The target is the ribonucleoside-diphosphate reductase alpha chain/ribonucleoside-triphosphate reductase from Alkalibacterium, possibly a single domain of it.

Target sequence: MTGVGFKATKKTLRNLTDIRTNTTLLHSEYKPVPVEKRLENTKVVKMENGYAKIYVGDSKEGWVESLAEYLNLLTKVENEDIHTIKISYNSVRPEGERLKTFGGTASGPAPLQEMFAGIDNVLKNKVDPYLDPIETDDKGYGSVRPVHILDIGNLIGANVVVGGKRIF

Starting binder sequence: MTEEKRRVLRELRRFVRRQRRELRRLDREGGDDDEEADEEEAALILNILIARIFIGTLDTDPEAARKAREFLESFEQ

Computed backbone of the complex, before any changes:
């Protein structure tokens, strides 16, 4: 019994939990760390002055964790003081590195960067501004609808699964 | 936390474990040009994200338990 894809998500989830749409997303300059210092799992550090930094882990689970932690910063009440989220890709293996399985080469961090930028655009009504715009309340929370969830799913497929080919 | 919320939490955690297991299976068996497998993988990732949002908001969103149950029920049919 596997997930039923985007159709089941669309049919059963009229509205997801409200998500803040008023945060700034920043991408750190890519400065890869030495192999022995690469994180396998994603790490999040909340900093003073409303900043949080996500250090993306160099694994598929780490990439999924980075998406989950990004959304936790936008949905959990304990994170309401976070106004800027910065994502570091320094643990992600660089483009061209040999993959152990199947003999291909790594995509590097670019597909993840594009995915996060795309999700940010969805939340800020930059994808289809005239179609089902997210209405943000005076506290910065917007109701994400099935069309937005579908857009996010397509970004995952295009950038993490297909666009990155064989990232790990 | 109420007994209802505790039950939903257990179900969400079990659901996430099933999605993760299937994701690992696809990673081992998937090919580079298998569009159907790629779509399934993206869906599994999205399902995990949605479930984790519900897990994180059960105590603060009064509708989260209801929404989570509806979400989970769609996979039982």
């Amino acid at each position: 019994m596997t997930g039923v894809g985007f159709k089941a998500t669309k049919k059963t989830l009229r509205n997801l939990t409200d998500i803040r749409t008023n945060t700034t997303l920043l991408h750190s300059e890519y400065k890869p760390v030495p192999v022995e210092k690469r994180l396998e799992n994603t790490k999040v550090v909340k900093m003073e002055n409303g900043y949080a930094k996500i250090y993306v882990g160099d694994s598929k689970e780490g990439w999924v964790e980075s998406l989950a932690e990004y959304l936790n910063l936008l949905t959990k009440v304990e994170n309401e003081d976070i106004h800027t989220i910065k994502i570091s890709y320094n643990s992600v293996r660089p483009e061209g590195e040999r993959l152990k399985t199947f003999g291909g080469t790594a995509s590097g961090p670019a597909p993840l960067q594009e995915m996060f930028a795309g999700i940010d655009n969805v939340l800020k009504n930059k994808v289809d501004p005239y179609l089902d715009p997210i209405e943000t309340d005076d506290k910065g929370y917007g109701s994400v609808r099935p069309v937005h969830i579908l857009d996010i799913g397509n970004l995952i497929g295009a950038n993490v699964v297909v666009g990155g080919k064989r990232i790990f | 936390m109420t007994e209802e919320k505790r039950r939903v939490l257990r179900e969400l955690r079990r659901f996430v474990r099933r999605q993760r297991r299937e994701l690992r299976r696809l990673d081992r068996e998937g090919g580079d040009d298998d569009e159907e497998a790629d779509e399934e993988e993206a869906a599994l990732i999205l399902n995990i994200l949605i479930a984790r949002i519900f897990i994180g908001t059960l105590d603060t969103d009064p509708e989260a338990a209801r929404k989570a149950r509806e979400f989970l029920e769609s996979f039982e049919q």

All structures and effects of edits described here are computed predictions, not measurements.

Q: Is the D38→N/A43→E variant predicted to be worse at binding the target than the parent sequence, the best design so far?

A: No, it is predicted to be better. Both edits lie in the binder's second helix. D38 rests against target V161 and V162, while N38 keeps only V161. A43 meets target G5 and F6, while E43 keeps only F6. Binder R20 also loses a salt bridge to target E61, and binder D61 a hydrogen bond to target T17. These losses do not explain the gain, and neither edit can be credited alone. Both are carried forward.

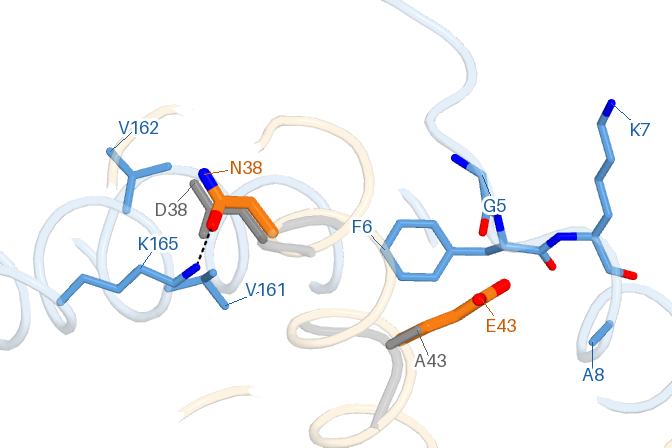
D38→N/A43→E near target G5, F6, V161 and V162, with old side chains gray, new ones orange and target residues blue. Dashes in these pictures mark polar contacts in a single prediction; the description keeps to bonds found in a majority of the models.

Q: Is the I53→V variant expected to be a poorer binder than the parent sequence?

A: No, a better one in the model. Further along the second helix, I53 contacts target L16, T17, L71 and T75. Valine, one carbon smaller, gives up T17 and keeps the rest. A compact branched side chain may fit this largely hydrophobic patch more comfortably. V53 is carried forward.

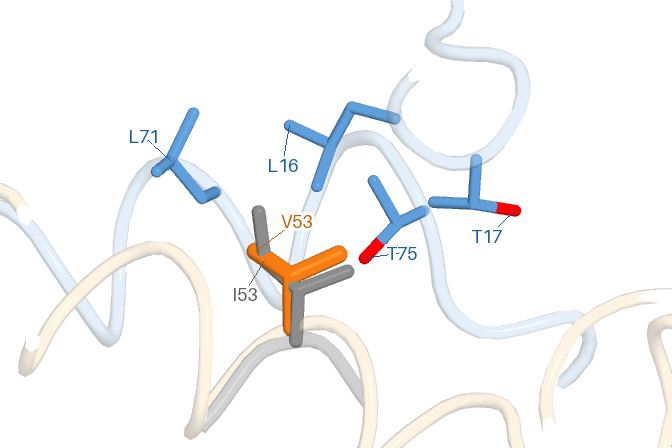
I53→V among target L16, T17, L71 and T75.

Q: Tell me if E39→A/D61→R/S74→A compromises predicted binding.

A: It doesn't; it strengthens it. In the loop after the second helix, D61 only grazes target T17, whereas R61 lies along target T17 and Y141 and forms a salt bridge with target E80. Position 39 in the second helix stays marginal, and position 74 in the third loosens its contact with target T12.

The binder also shifts, bringing target R14 into a salt bridge with binder E43, a hydrogen bond with N47 and contact with L46, while binder R52 leaves target A68. Arginine's reach and charge plausibly help, but its share is not isolated. All three edits are carried forward.

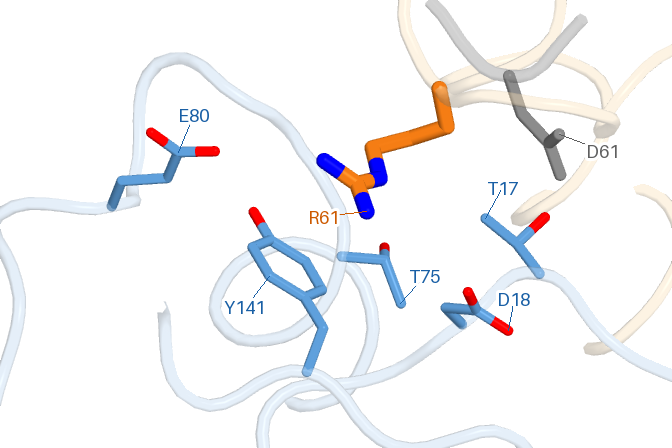
D61→R beside target T17, E80 and Y141.

Q: Is the N38→Y/E43→A/T57→H variant predicted to be worse at binding than the parent sequence?

A: Yes, far worse, with no reliable placement on the target. All three second-helix residues make polar contacts in the parent sequence. N38 hydrogen-bonds to target R166, E43 engages target T9 and R14, and T57 hydrogen-bonds to target T17 while nestling against T75 and K76. Alanine cannot make E43's bonds, and the two rings may crowd their sites, but the blame cannot be divided. The edits are dropped.

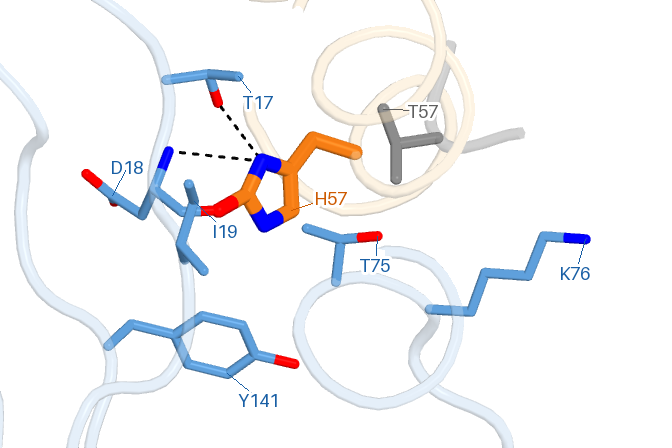
T57→H near target T17, T75 and K76.

Q: Is the L23→R/T60→D variant expected to be a poorer binder than the parent sequence?

A: Yes, much poorer, and no dependable complex is predicted. L23 in the first helix brushes target K60, so arginine could bring like charges together. Binder T60, in the loop, rests on target V77, a nonpolar partner poorly suited to aspartate. Either edit could be responsible, and neither is kept.

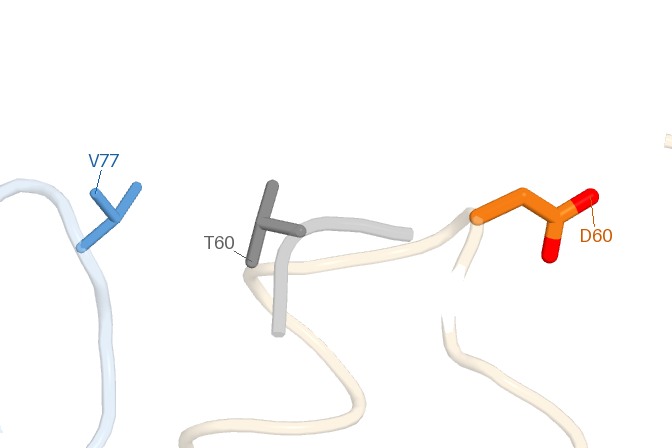
T60→D beside target V77, laid onto the parent sequence's pose.

Q: Tell me if L46→N/E70→K compromises predicted binding.

A: Yes, severely; the model cannot settle on a bound arrangement. L46, midway along the second helix, sits among target F6, R14, I149, G153 and I156. Asparagine would put a polar amide into these mostly hydrophobic surroundings, a likely cost. In the third helix, E70 hydrogen-bonds to target N15, and lysine reverses its charge. The two effects cannot be separated, and both edits are dropped.

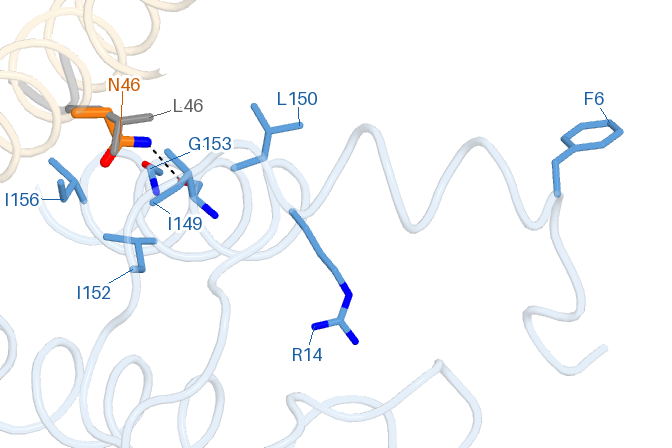
L46→N among target F6, R14, I149, G153 and I156.

Q: Is the F75→L variant predicted to be worse at binding than the parent sequence?

A: No, it is about equivalent. F75, near the end of the third helix, lies against target K10 and T12, and leucine retains only T12. Binder K67 also loses its hydrogen bond to the backbone of target L16. The aromatic ring seems dispensable here, but with no gain the parent sequence keeps F75.

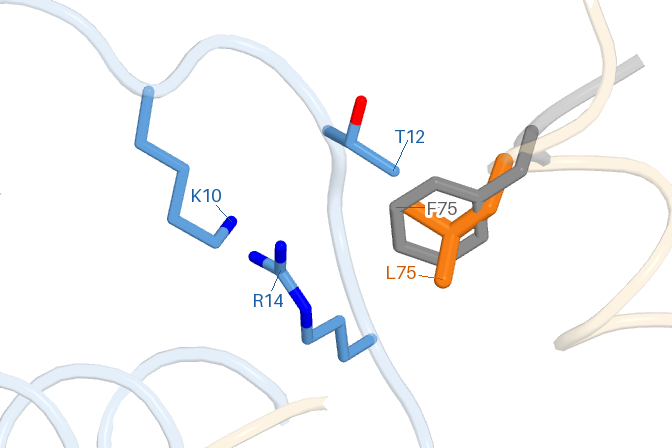
F75→L near target K10, T12 and R14.

Q: Is the L26→I variant expected to be a poorer binder than the parent sequence?

A: No, a roughly equivalent one. Neither side chain makes lasting contact with the target from this first-helix position, which probably explains the tolerance. The bond from binder K67 to target L16 again disappears without evident cost. L26 stays.

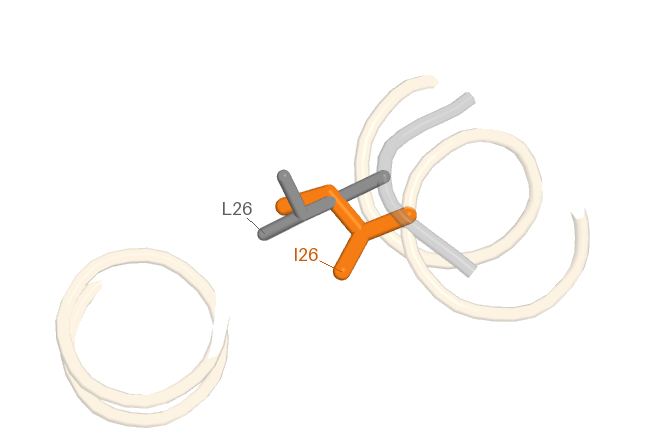
L26→I, with no target residue close enough to be drawn.

Q: Tell me if D32→A compromises predicted binding.

A: No, it is essentially intact. In the loop between the first two helices, D32 only skims target G164, K165 and R166, while alanine settles closer against K165 and R166. Aspartate forms no salt bridge with these basic neighbours, so there may be little to lose with its charge. The edit is not adopted.

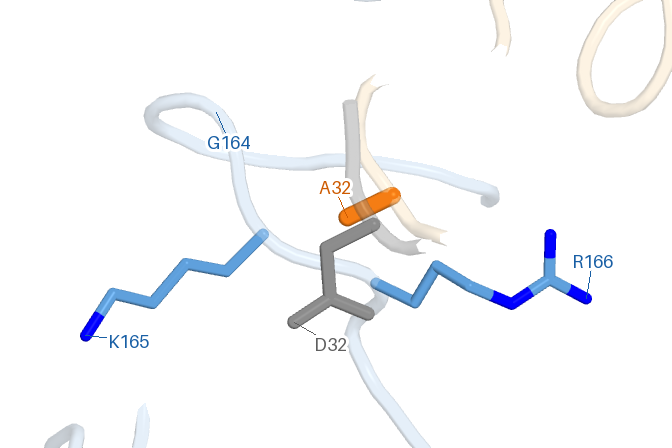
D32→A beside target G164, K165 and R166.

Q: Is the E41→M variant predicted to be worse at binding than the parent sequence?

A: No, it is about the same. E41, in the second helix, forms salt bridges with target K60 and R166 and touches target V160. Methionine gives these up and leans on R166 instead. Meanwhile, the backbone of binder G30 and G31 hydrogen-bonds to R166, and binder D32 meets target K165. These new contacts may compensate, or the salt bridges may simply be worth little. E41 stays.

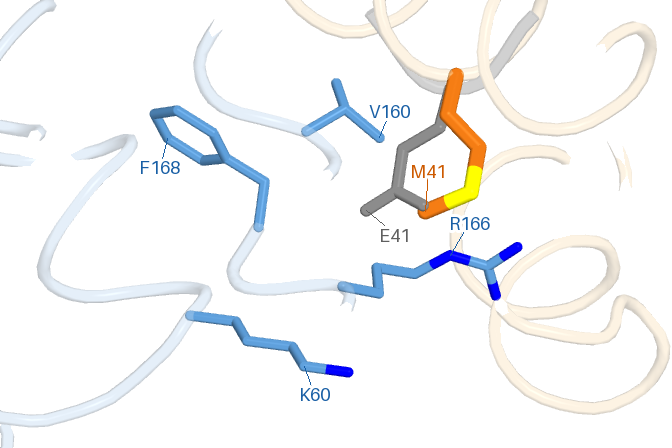
E41→M near target K60, V160 and R166.

Q: Is the L23→R/T57→N variant expected to be a poorer binder than the parent sequence?

A: Yes, far poorer, with no trustworthy docking predicted. Arginine again replaces a leucine close to target K60. Asparagine can hydrogen-bond, but lacks the branched shape with which binder T57 fits against target T17, T75 and K76. Both positions have now been changed in two heavy losses, yet never alone, so suspicion remains shared. Neither edit is kept.

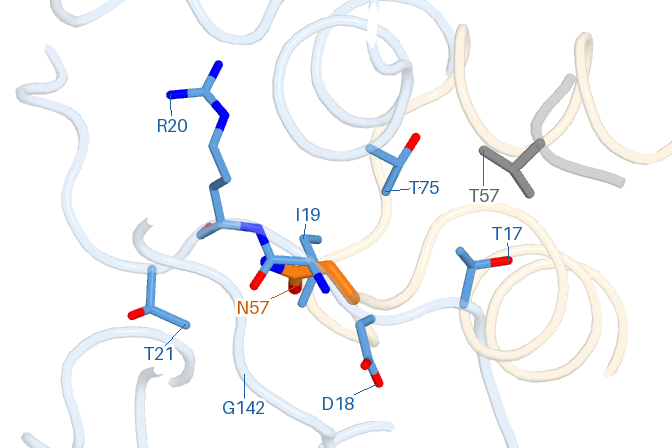
T57→N near target T17, D18 and T75, laid onto the parent sequence's pose.

Q: Tell me if E43→Q compromises predicted binding.

A: No, it holds about level. E43 contacts target F6, hydrogen-bonds to T9 and forms a salt bridge with R14. Glutamine instead touches target A8 and hydrogen-bonds to T12 and to T9, including its backbone. Binder L46 and N47 lose their contacts with R14, L46 also leaves F6, and binder R52 regains target A68. A negative charge thus appears optional when other polar bonds replace it. E43 stays.

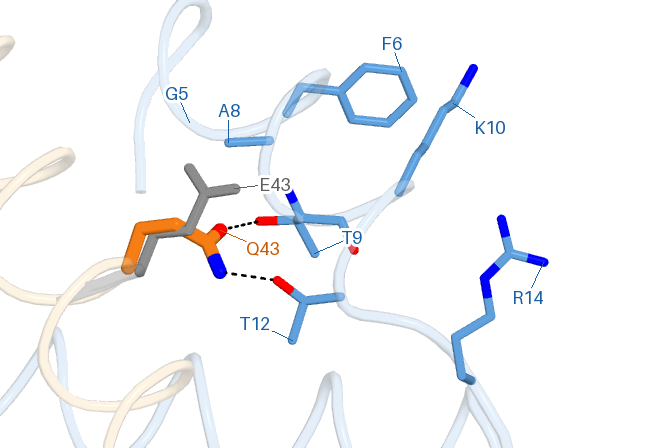
E43→Q among target F6, A8, T9, T12 and R14.

Q: Is the E43→L variant predicted to be worse at binding than the parent sequence?

A: Yes, far worse, and its position on the target becomes uncertain. Leucine could in principle lie against target F6, but its side chain offers nothing polar to target T9 or R14. Since glutamine is tolerated and the starting design docks with a small alanine, the likely problem is hydrophobic bulk without hydrogen bonds. The edit is dropped.

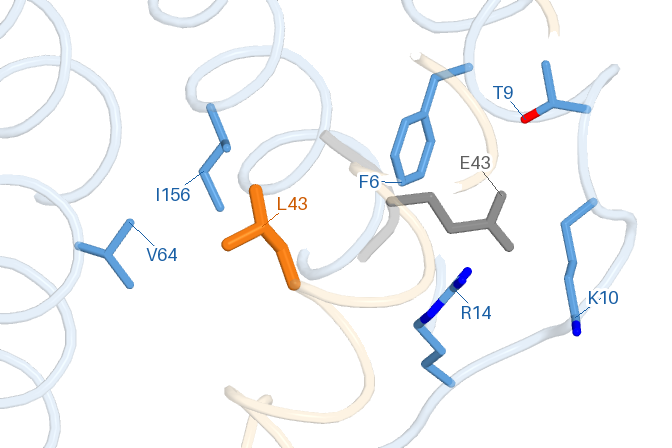
E43→L near target F6, T9 and R14, laid onto the parent sequence's pose.

Q: Is the A42→L/L49→F/V53→S variant expected to be a poorer binder than the parent sequence?

A: Yes, much poorer, with no convincing complex in the model. All three edits lie in the second helix. A42 sits lightly by target F6, I156, G157 and V160, where leucine may lack room. L49 rests on target L67 and A68, and phenylalanine adds bulk there. Serine removes the hydrophobic branch that V53 offers target L16 and L71. Any of these could contribute, and none is kept.

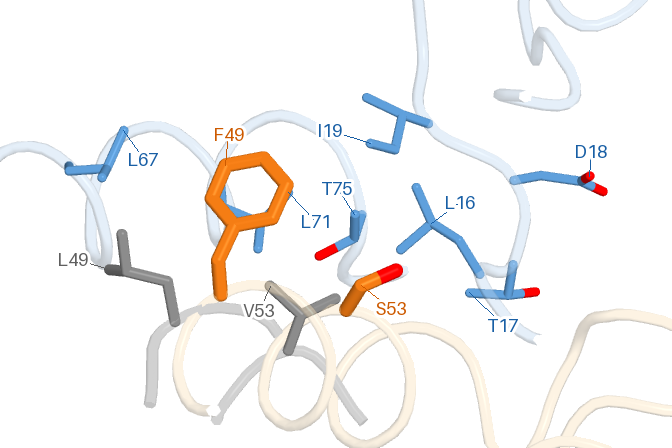
L49→F/V53→S near target L16, L67, L71 and T75.

Q: Tell me if L46→V/I50→T/F54→Y compromises predicted binding.

A: Yes, heavily. Along the second helix, V46 only grazes target G153 and I156, losing leucine's reach to F6, R14 and I149. I50 lies against target R14 and L16, but T50 merely brushes L16. Y54 keeps target L16 and hydrogen-bonds to the backbone of N15, while giving up phenylalanine's contact with T17.

Binder E43 and N47 also let go of target R14. Gains elsewhere, including a salt bridge from binder R20 to target E61, apparently cannot offset the thinner hydrophobic core. No single edit can be blamed, and all are dropped.

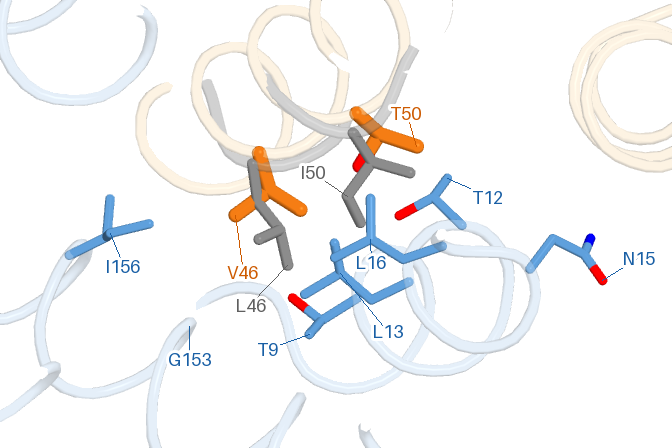
L46→V/I50→T near target L16, G153 and I156.

Q: Is the L49→F variant predicted to be worse at binding than the parent sequence?

A: Yes, far worse. Leucine contacts target L67 and A68, whereas phenylalanine reaches target I19, L67, L71 and I152. The binder shifts: its I48 replaces I45 against target V64, and V53 meets target I19, but E43 loses target F6 and R14. The larger ring seems to find new partners at the expense of the whole helix's fit. This edit could by itself account for much of the earlier triple variant's loss. L49 stays.

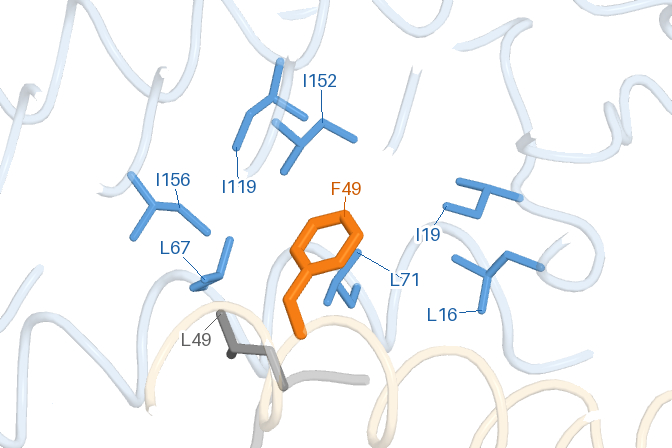
L49→F among target I19, L67, L71 and I152.

Q: Is the L23→M/E41→A/F54→M variant expected to be a poorer binder than the parent sequence?

A: Yes, a poorer one. Position 23 trades a glancing contact with target K60 for one with V64. A41 loses the salt bridges to target K60 and R166. M54 only skims target N15, where phenylalanine covers N15, L16 and T17. Binder E43 and L46 also lose target R14, despite a few new contacts elsewhere. Because methionine at 41 does without those salt bridges, the missing ring at 54 is a reasonable suspect, though it is not isolated. The edits are dropped.

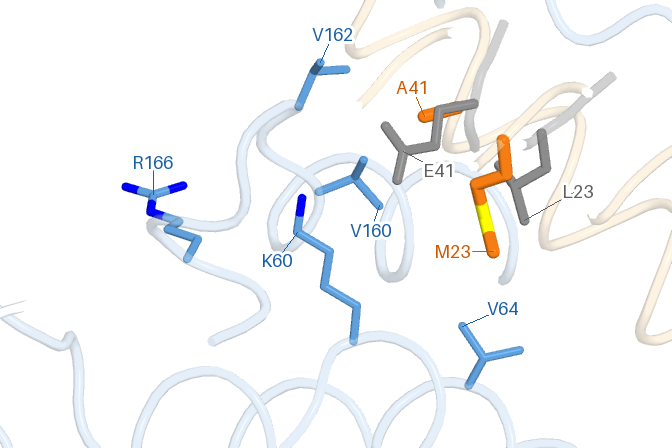
E41→A/L23→M near target K60, V64, V160 and R166.

The best design overall carries D38→N/E39→A/A43→E/I53→V/D61→R/S74→A. It is predicted to bind far better than the starting design, with a confidently modelled interface.

Final binder sequence: MTEEKRRVLRELRRFVRRQRRELRRLDREGGDDDEEANAEEAELILNILIARVFIGTLDTRPEAARKAREFLEAFEQ

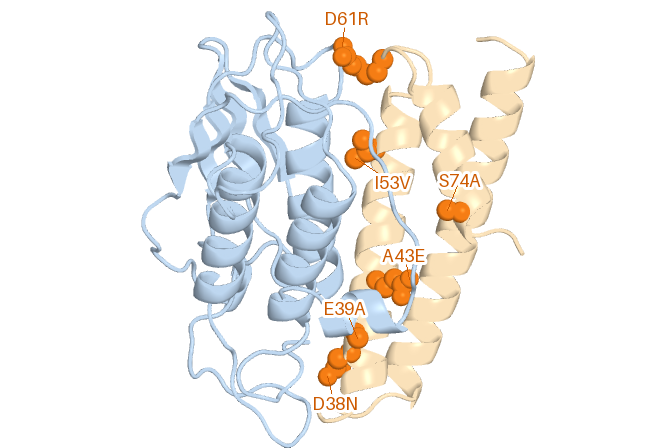
The whole final complex, with the target pale blue, the binder pale orange and side chains that differ from the start as orange spheres.

The predictions favor a second helix that presents a well-fitted hydrophobic face. Binder I45 and L46 cover the patch around target V64, F6 and I156, L49 meets target L67 and A68, and I50, V53 and F54 gather around target L16. Size matters, with valine preferred to isoleucine at 53 and leucine strongly preferred to phenylalanine at 49. Smaller or more polar residues at 46 and 50, and replacements for F54, fare badly, though only in combinations.

Around this core, the predictions favor a hydrogen-bonding glutamate or glutamine at binder position 43, facing target T9, and disfavor leucine there. The best design also has N38 by target R166, N47 by target R14, T57 by target T17, T60 on target V77 and R61 paired with target E80, although their individual contributions are untested. Binder positions 26, 32, 41 and 75 each tolerate the single edit tried. The changes to avoid are extra bulk or lost hydrophobic contact in the core and, more tentatively, arginine at 23 or replacement of the threonines at 57 and 60.